Student: How can a minibinder grip a site made largely of small side chains, exposed backbone and a few greasy groups, with charges nearby? The target is the thiamine biosynthesis protein ThiS from Paracoccus.

Target sequence: MNIILNGTRRAVSGPTVADVLAEIGLGEVKVATALNGEFLPAGLRATTAISDGDALEALSSMQGG

Starting binder: MSEAERERAAKEVAAGVIIQLDIVVEGFGLTVGQQISLEIQVFEAARDYAAKKGLRPDRSLIPQILIDTIKEYFDKFSPEVQAIARRVLAKLQ

In silico complex, binder last:
Amino acid sequence: MNIILNGTRRAVSGPTVADVLAEIGLGEVKVATALNGEFLPAGLRATTAISDGDALEALSSMQGG
Amino acid sequence: MSEAERERAAKEVAAGVIIQLDIVVEGFGLTVGQQISLEIQVFEAARDYAAKKGLRPDRSLIPQILIDTIKEYFDKFSPEVQAIARRVLAKLQ
């Protein structure tokens, strides 16, 4: 599937937000996440599905991107 | 700053606050549920605080913004989050 990751289109497998973070190398990095503009607490990532076309923001610093 | 820009900046400040919070509470032994509750309540407070003050993202100010957010919004947190937030303040001050 294709998502918008920090404003850039990225091909990912999913099926959850936690799986996407691991796939892109951020599984063990302290990040703040938002899915489709809504804050997503870290503890909910493993049970939150991600779909084609979703916007995922993952900030690891103030100058992310 | 437009209303849309203020809202976006407030969310970015709150995101930075959550990252700082997660660093601070490392080793507190929080359960998954405690961390979910803590993150939700502090994010909402930090977003509201940043929007009210018109803050822009600034890495150097994030630790102080976390402190100020907790102090101003303390009474709105649940009792369990209040106990954790008290430990956060003790560690940062």
């Amino acid at each position: 599937m294709n998502i918008i990751l920090n404003g850039t289109r990225r091909a990912v497998s999913g099926p959850t937000v936690a799986d996407v973070l691991a796939e892109i190398g951020l599984g063990e990095v302290k990040v703040a996440t938002a899915l489709n503009g809504e804050f997503l607490p870290a503890g909910l990532r493993a049970t939150t599905a991600i779909s084609d076309g979703d916007a995922l923001e993952a900030l690891s610093s103030m100058q992310g991107g | 700053m437009s209303e849309a820009e203020r809202e976006r900046a407030a969310k970015e400040v709150a995101a930075g606050v959550i990252i700082q919070l997660d660093i601070v509470v490392e080793g507190f032994g929080l359960t998954v549920g405690q961390q979910i509750s803590l993150e939700i309540q502090v994010f909402e407070a930090a977003r509201d605080y940043a929007a009210k003050k018109g803050l822009r993202p600034d890495r150097s100010l994030i630790p102080q913004i976390l402190i100020d957010t907790i102090k101003e919004y303390f009474d709105k947190f649940s009792p369990e989050v209040q106990a954790i937030a008290r430990r956060v303040l003790a560690k940062l001050q």

Tutor: It has to cover nonpolar surface without leaving polar groups stranded away from water. The structures and binding effects we discuss, however plausible, are computed rather than measured.

Student: Round one is I19K. On the binder's first helix, I19 touches target V31, A32 and S60. How would you characterise the impact on the bound state?

Tutor: It is predicted to be greatly destabilised, with no reliable pose. Lysine probably pays heavily for burying its charge in a mostly nonpolar spot.

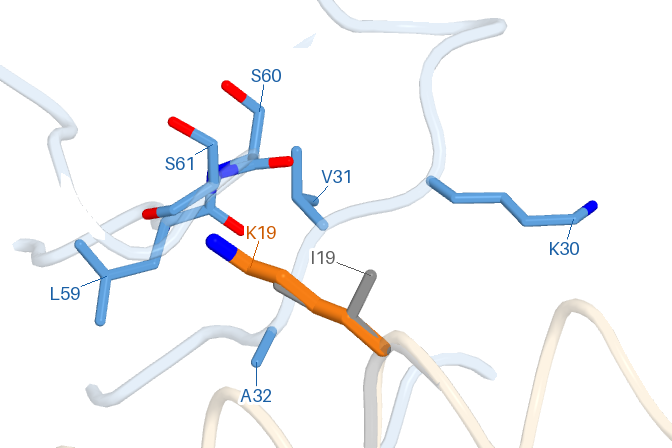
I19K overlaid on the earlier pose near target V31, A32 and S60, with the old side chain gray, the new one orange and target residues blue. Throughout, dashed lines are the polar contacts of just the one model drawn; the text goes by what most predictions agree on, which may be fewer bonds.

Student: E39, on the binder's second helix, touches target F39 and hydrogen-bonds to the backbone of target A42. Is binding worse or better with E39F?

Tutor: Far worse in the prediction, and its placement is uncertain. Phenylalanine cannot make that hydrogen bond, which may be the cost.

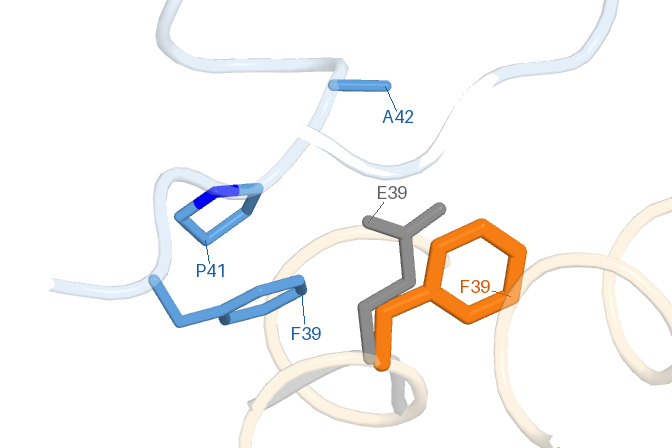
E39F overlaid on the earlier pose, beside target F39, P41 and A42.

Student: Binder I23, in helix one, rests against target K30. Any binding benefit from I23W?

Tutor: Yes, a predicted benefit, making this the running best. Tryptophan also lies against K30, perhaps covering more of its hydrocarbon stem, although binder E26 loses its salt bridge to that lysine.

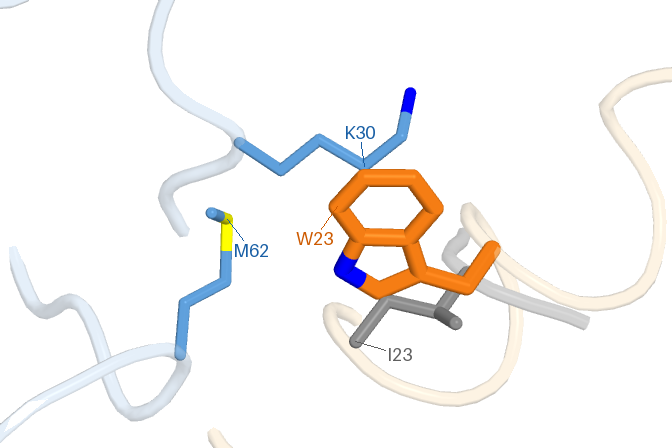
I23W with target K30 and M62.

Student: Binder F43, in helix two, meets target F39. Is F43M harmful or helpful?

Tutor: Harmful, the model suggests. Methionine keeps the contact, but a flexible chain probably matches the target's ring less well than another ring does.

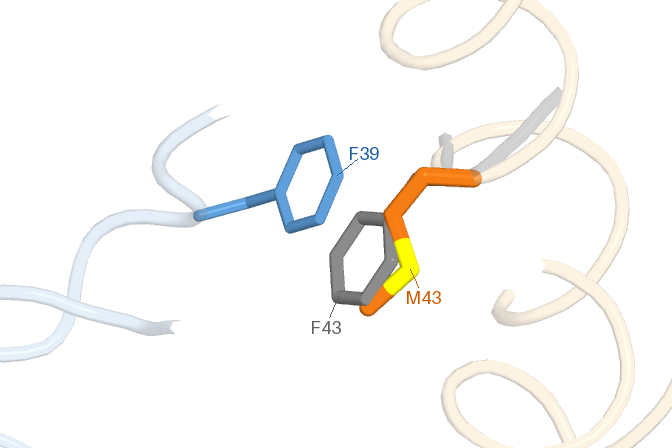
F43M beside target F39.

Student: Binder W23 touches target K30, while binder E39 and F43 share target F39, with E39 also bonding to target A42. Is the W23Q, E39I, F43Y variant a stronger binder than the running best?

Tutor: No, it is predicted to be much weaker, with no dependable pose. Losing glutamate's hydrogen bond may contribute, but the mutations cannot be judged separately.

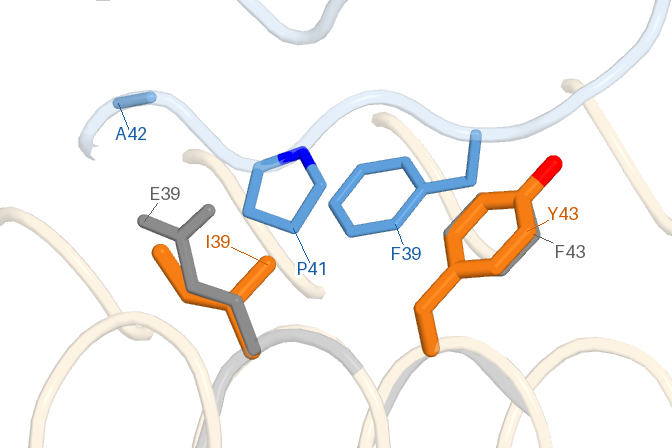
E39I and F43Y overlaid on the earlier pose, near target F39, P41 and A42.

Student: Binder I36, in helix two, nestles against target P41, G43 and L44. Up, down or flat: how does I36W affect binding?

Tutor: Sharply down, by prediction. No convincing arrangement emerges, and tryptophan is plausibly too bulky for such a close approach to the target's helix.

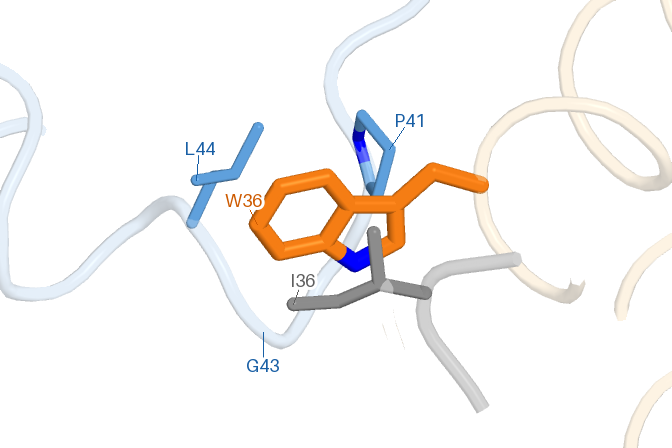
I36W with target P41, G43 and L44.

Student: In helix one, binder A15 touches target L59. Binder I19 covers the patch around target V31, and I36 the one around target P41. What do A15I, I19A and I36R together do to the bound state?

Tutor: They are expected to destabilise it severely, and the pose is unresolved. Shrinking one nonpolar contact and charging another could both hurt, though no mutation is isolated.

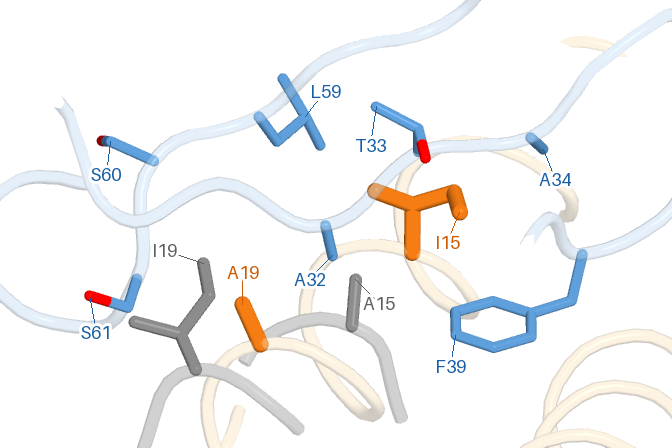
I19A and A15I near target A32, A34, L59 and S60.

Student: Also in helix one, binder K11 grazes target G37 and binder I18 touches target F39. Binder E39 still bonds to target A42. Is binding worse or better with K11H, I18V and E39I?

Tutor: Much worse as modelled, without a trustworthy pose. The missing glutamate is again a suspect, but only one of three.

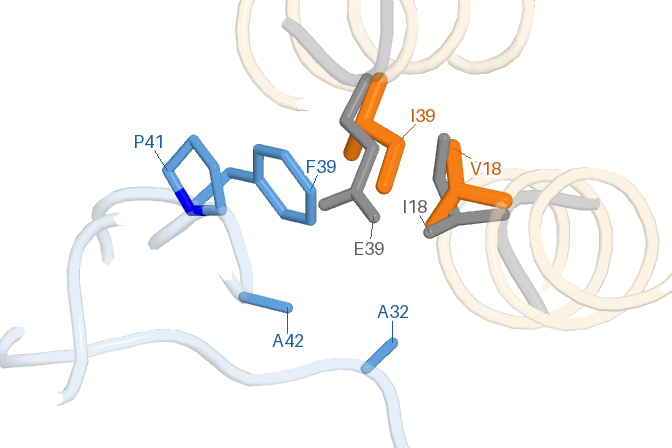
E39I and I18V overlaid on the earlier pose, near target A32, F39, P41 and A42.

Student: Binder A15 reaches only target L59. Any benefit from A15M?

Tutor: Yes, a large predicted benefit, and it joins W23 in the running best. Methionine spans target A32, T33, A34 and L59, probably filling space over the strands that alanine leaves empty. Binder I19 now reaches target L59 too, while binder K11 gains a hydrogen bond to the target's G37 backbone and a salt bridge to its E57.

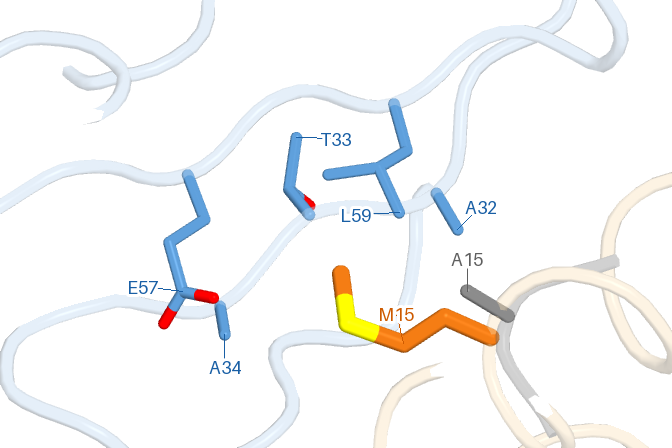
A15M with target A32, T33, A34, E57 and L59.

Student: Binder W23 still leans on target K30. Is reverting it with W23I harmful or helpful?

Tutor: Neither, apparently: predicted binding is about the same, and W23 stays. Isoleucine keeps the contact. Tryptophan may matter less once M15 is present, though the contacts don't show why.

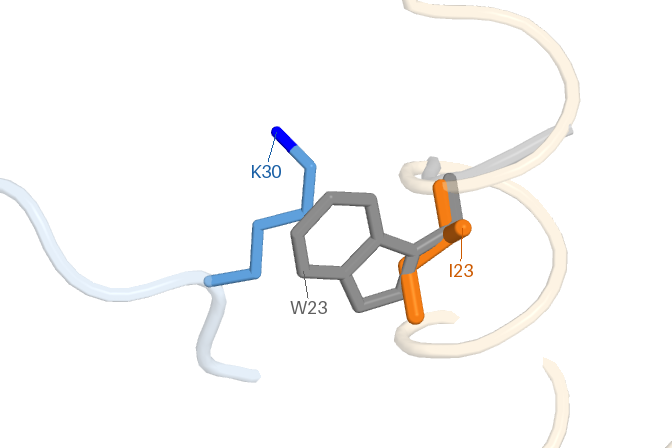
W23I beside target K30.

Student: Binder K11 has those polar links to target G37 and E57. Is the K11F variant stronger than the running best?

Tutor: No, it is computed to be roughly equivalent, so K11 remains. Phenylalanine settles against target A34 and G37, binder R8 takes over the salt bridge, and binder M15 reaches target F39. Gains and losses seem to cancel.

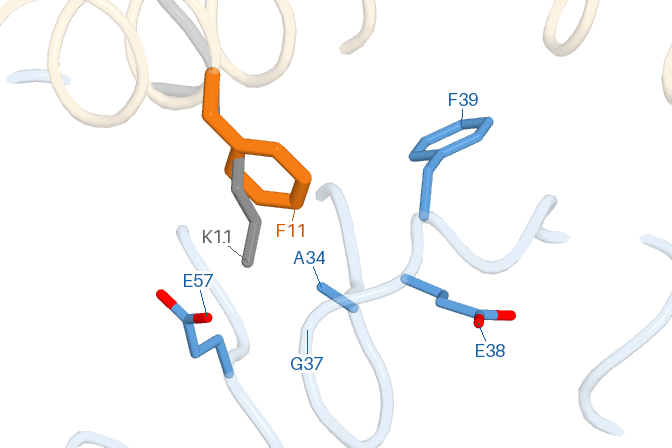
K11F near target A34, G37 and E57.

Student: Binder E39 now touches target F39 and P41, besides bonding to A42. Does E39Y send binding up, down or leave it flat?

Tutor: Down, in the prediction. Tyrosine keeps only target F39. Elsewhere, binder D22 pairs with target K30, and binder V32 and Q35 meet target G43 and A42, but these seemingly cannot make up for the backbone bond and proline contact.

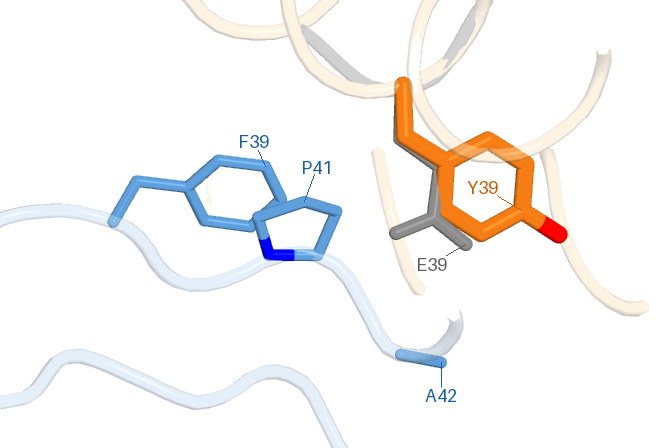
E39Y with target F39, P41 and A42.

Student: Back to binder I36, against target P41, G43 and L44. How does I36F affect the bound state?

Tutor: The modelled complex is strongly destabilised. The ring touches P41 and L44 but misses G43, and binder E39 loses target P41. As with tryptophan, an aromatic group appears to fit poorly here.

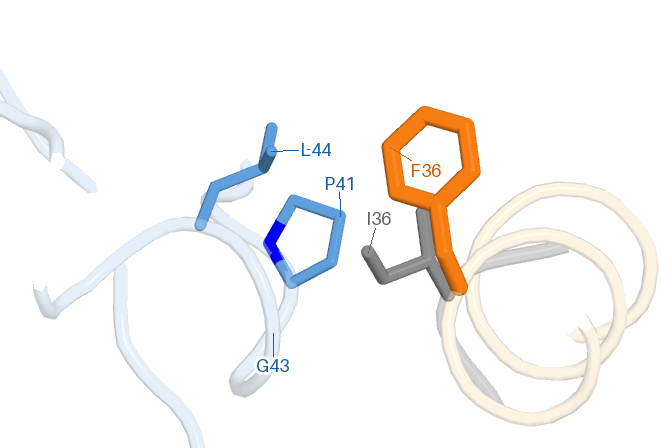
I36F with target P41, G43 and L44.

Student: Binder F43 lies against target F39. Is binding worse or better with F43G?

Tutor: Far worse, by prediction. Glycine hardly reaches that ring. Binder K11, A14 and M15 now touch it, but binder E39 no longer does, and K11 loses its backbone bond. Removing the side chain probably unsettles the interface, and glycine may also weaken the helix.

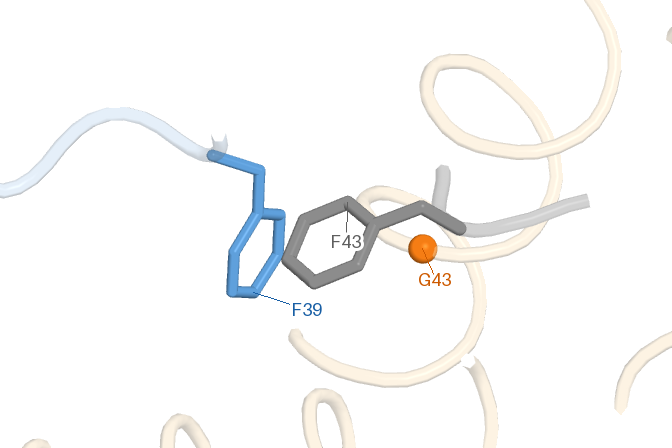
F43G beside target F39.

Student: Binder M15 spans the target's strands, I18 touches target F39, and E39 holds target F39, P41 and A42. Any benefit from M15L, I18V and E39I?

Tutor: None. The set is a major predicted liability, with no credible pose. It alters packing and removes a hydrogen bond at once, so blame can't be assigned.

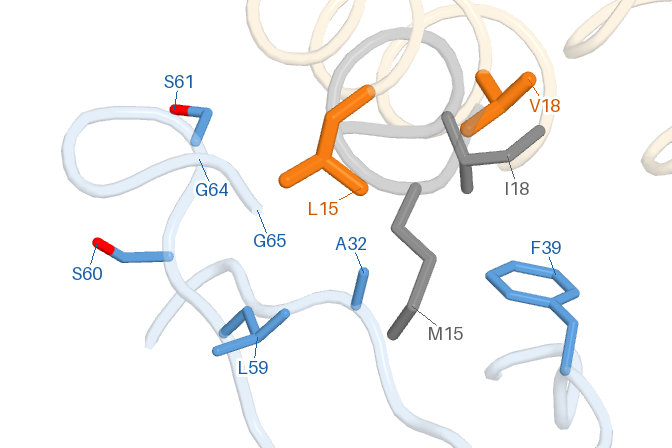
M15L and I18V near target A32, F39 and L59.

Student: Binder R59, in helix three, bonds to the backbone of target S61, while binder I36 and E39 sit around target P41. Is combining I36M, E39A and R59I harmful or helpful?

Tutor: Very harmful, according to the model. Methionine keeps isoleucine's partners, but alanine retains only target F39, and binder I59 has no lasting contact. The lost backbone bonds are a plausible cause, though neither is tested alone here.

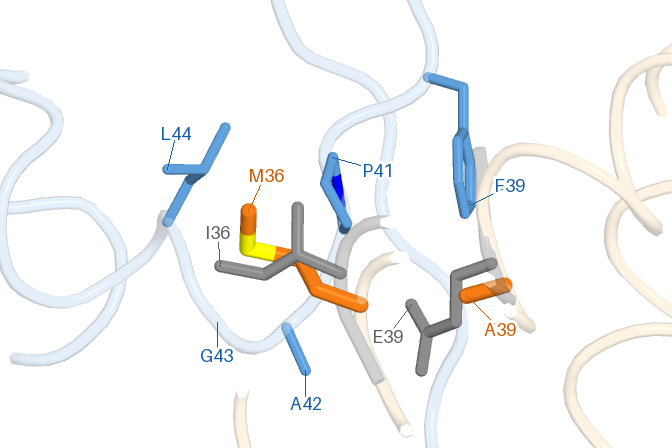
I36M and E39A with target F39, P41, A42, G43 and L44.

Student: Binder G16, in helix one, has no stable partner. Binder I19 touches target V31, A32, L59 and S60, and binder R59 bonds to target S61. Is the G16L, I19V, R59H variant stronger than the running best?

Tutor: Yes, it is predicted to be stronger, and all three carry forward. Binder L16 and E12 now meet target L59, V19 keeps target V31 and A32, and histidine rests on target S61. Leucine may take over packing that valine gives up, but the credit belongs to the set.

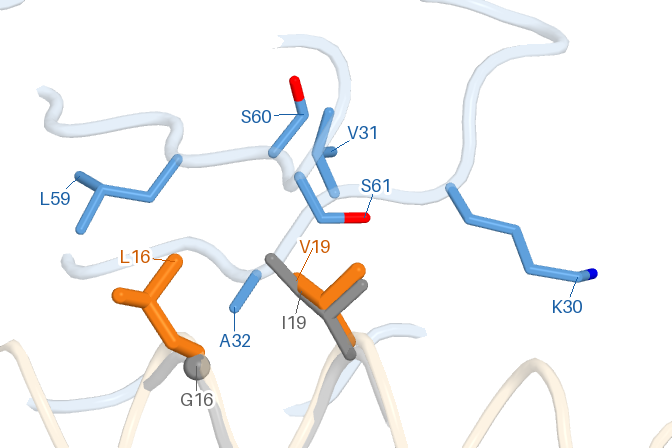
I19V and G16L near target V31, A32, L59 and S60.

Student: Which design is best overall?

Tutor: The one carrying A15M, G16L, I19V, I23W and R59H. It is predicted to bind far better than the start, with a confidently modelled interface.

Final binder: MSEAERERAAKEVAMLVIVQLDWVVEGFGLTVGQQISLEIQVFEAARDYAAKKGLRPDHSLIPQILIDTIKEYFDKFSPEVQAIARRVLAKLQ

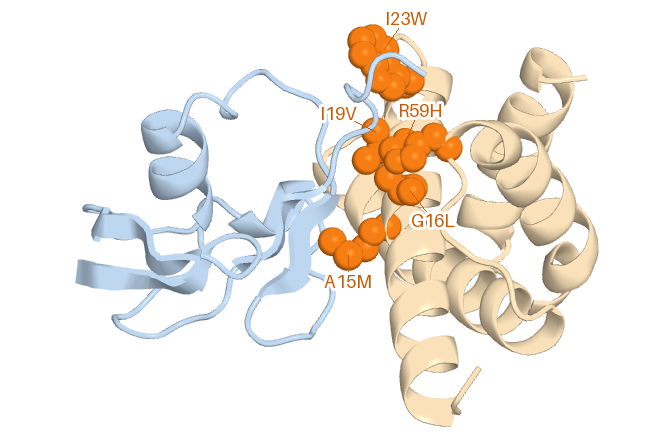
The final complex, with the target pale blue, the binder pale orange and side chains that differ from the start as orange spheres.

Student: So what does this target want from a binder?

Tutor: The predictions favour nonpolar side chains from helix one over the target's strands, most clearly M15, accompanied by L16, I18 and V19. On helix two, they favour a compact I36 against target P41, G43 and L44, E39 bonding to the target's A42 backbone, and an aromatic F43 against target F39. With M15 present, binder position 11 accepts lysine or phenylalanine, and position 23 tryptophan or isoleucine. They argue against lysine at binder position 19, aromatic rings at 36 or 39, and trading the ring at 43 for methionine or glycine.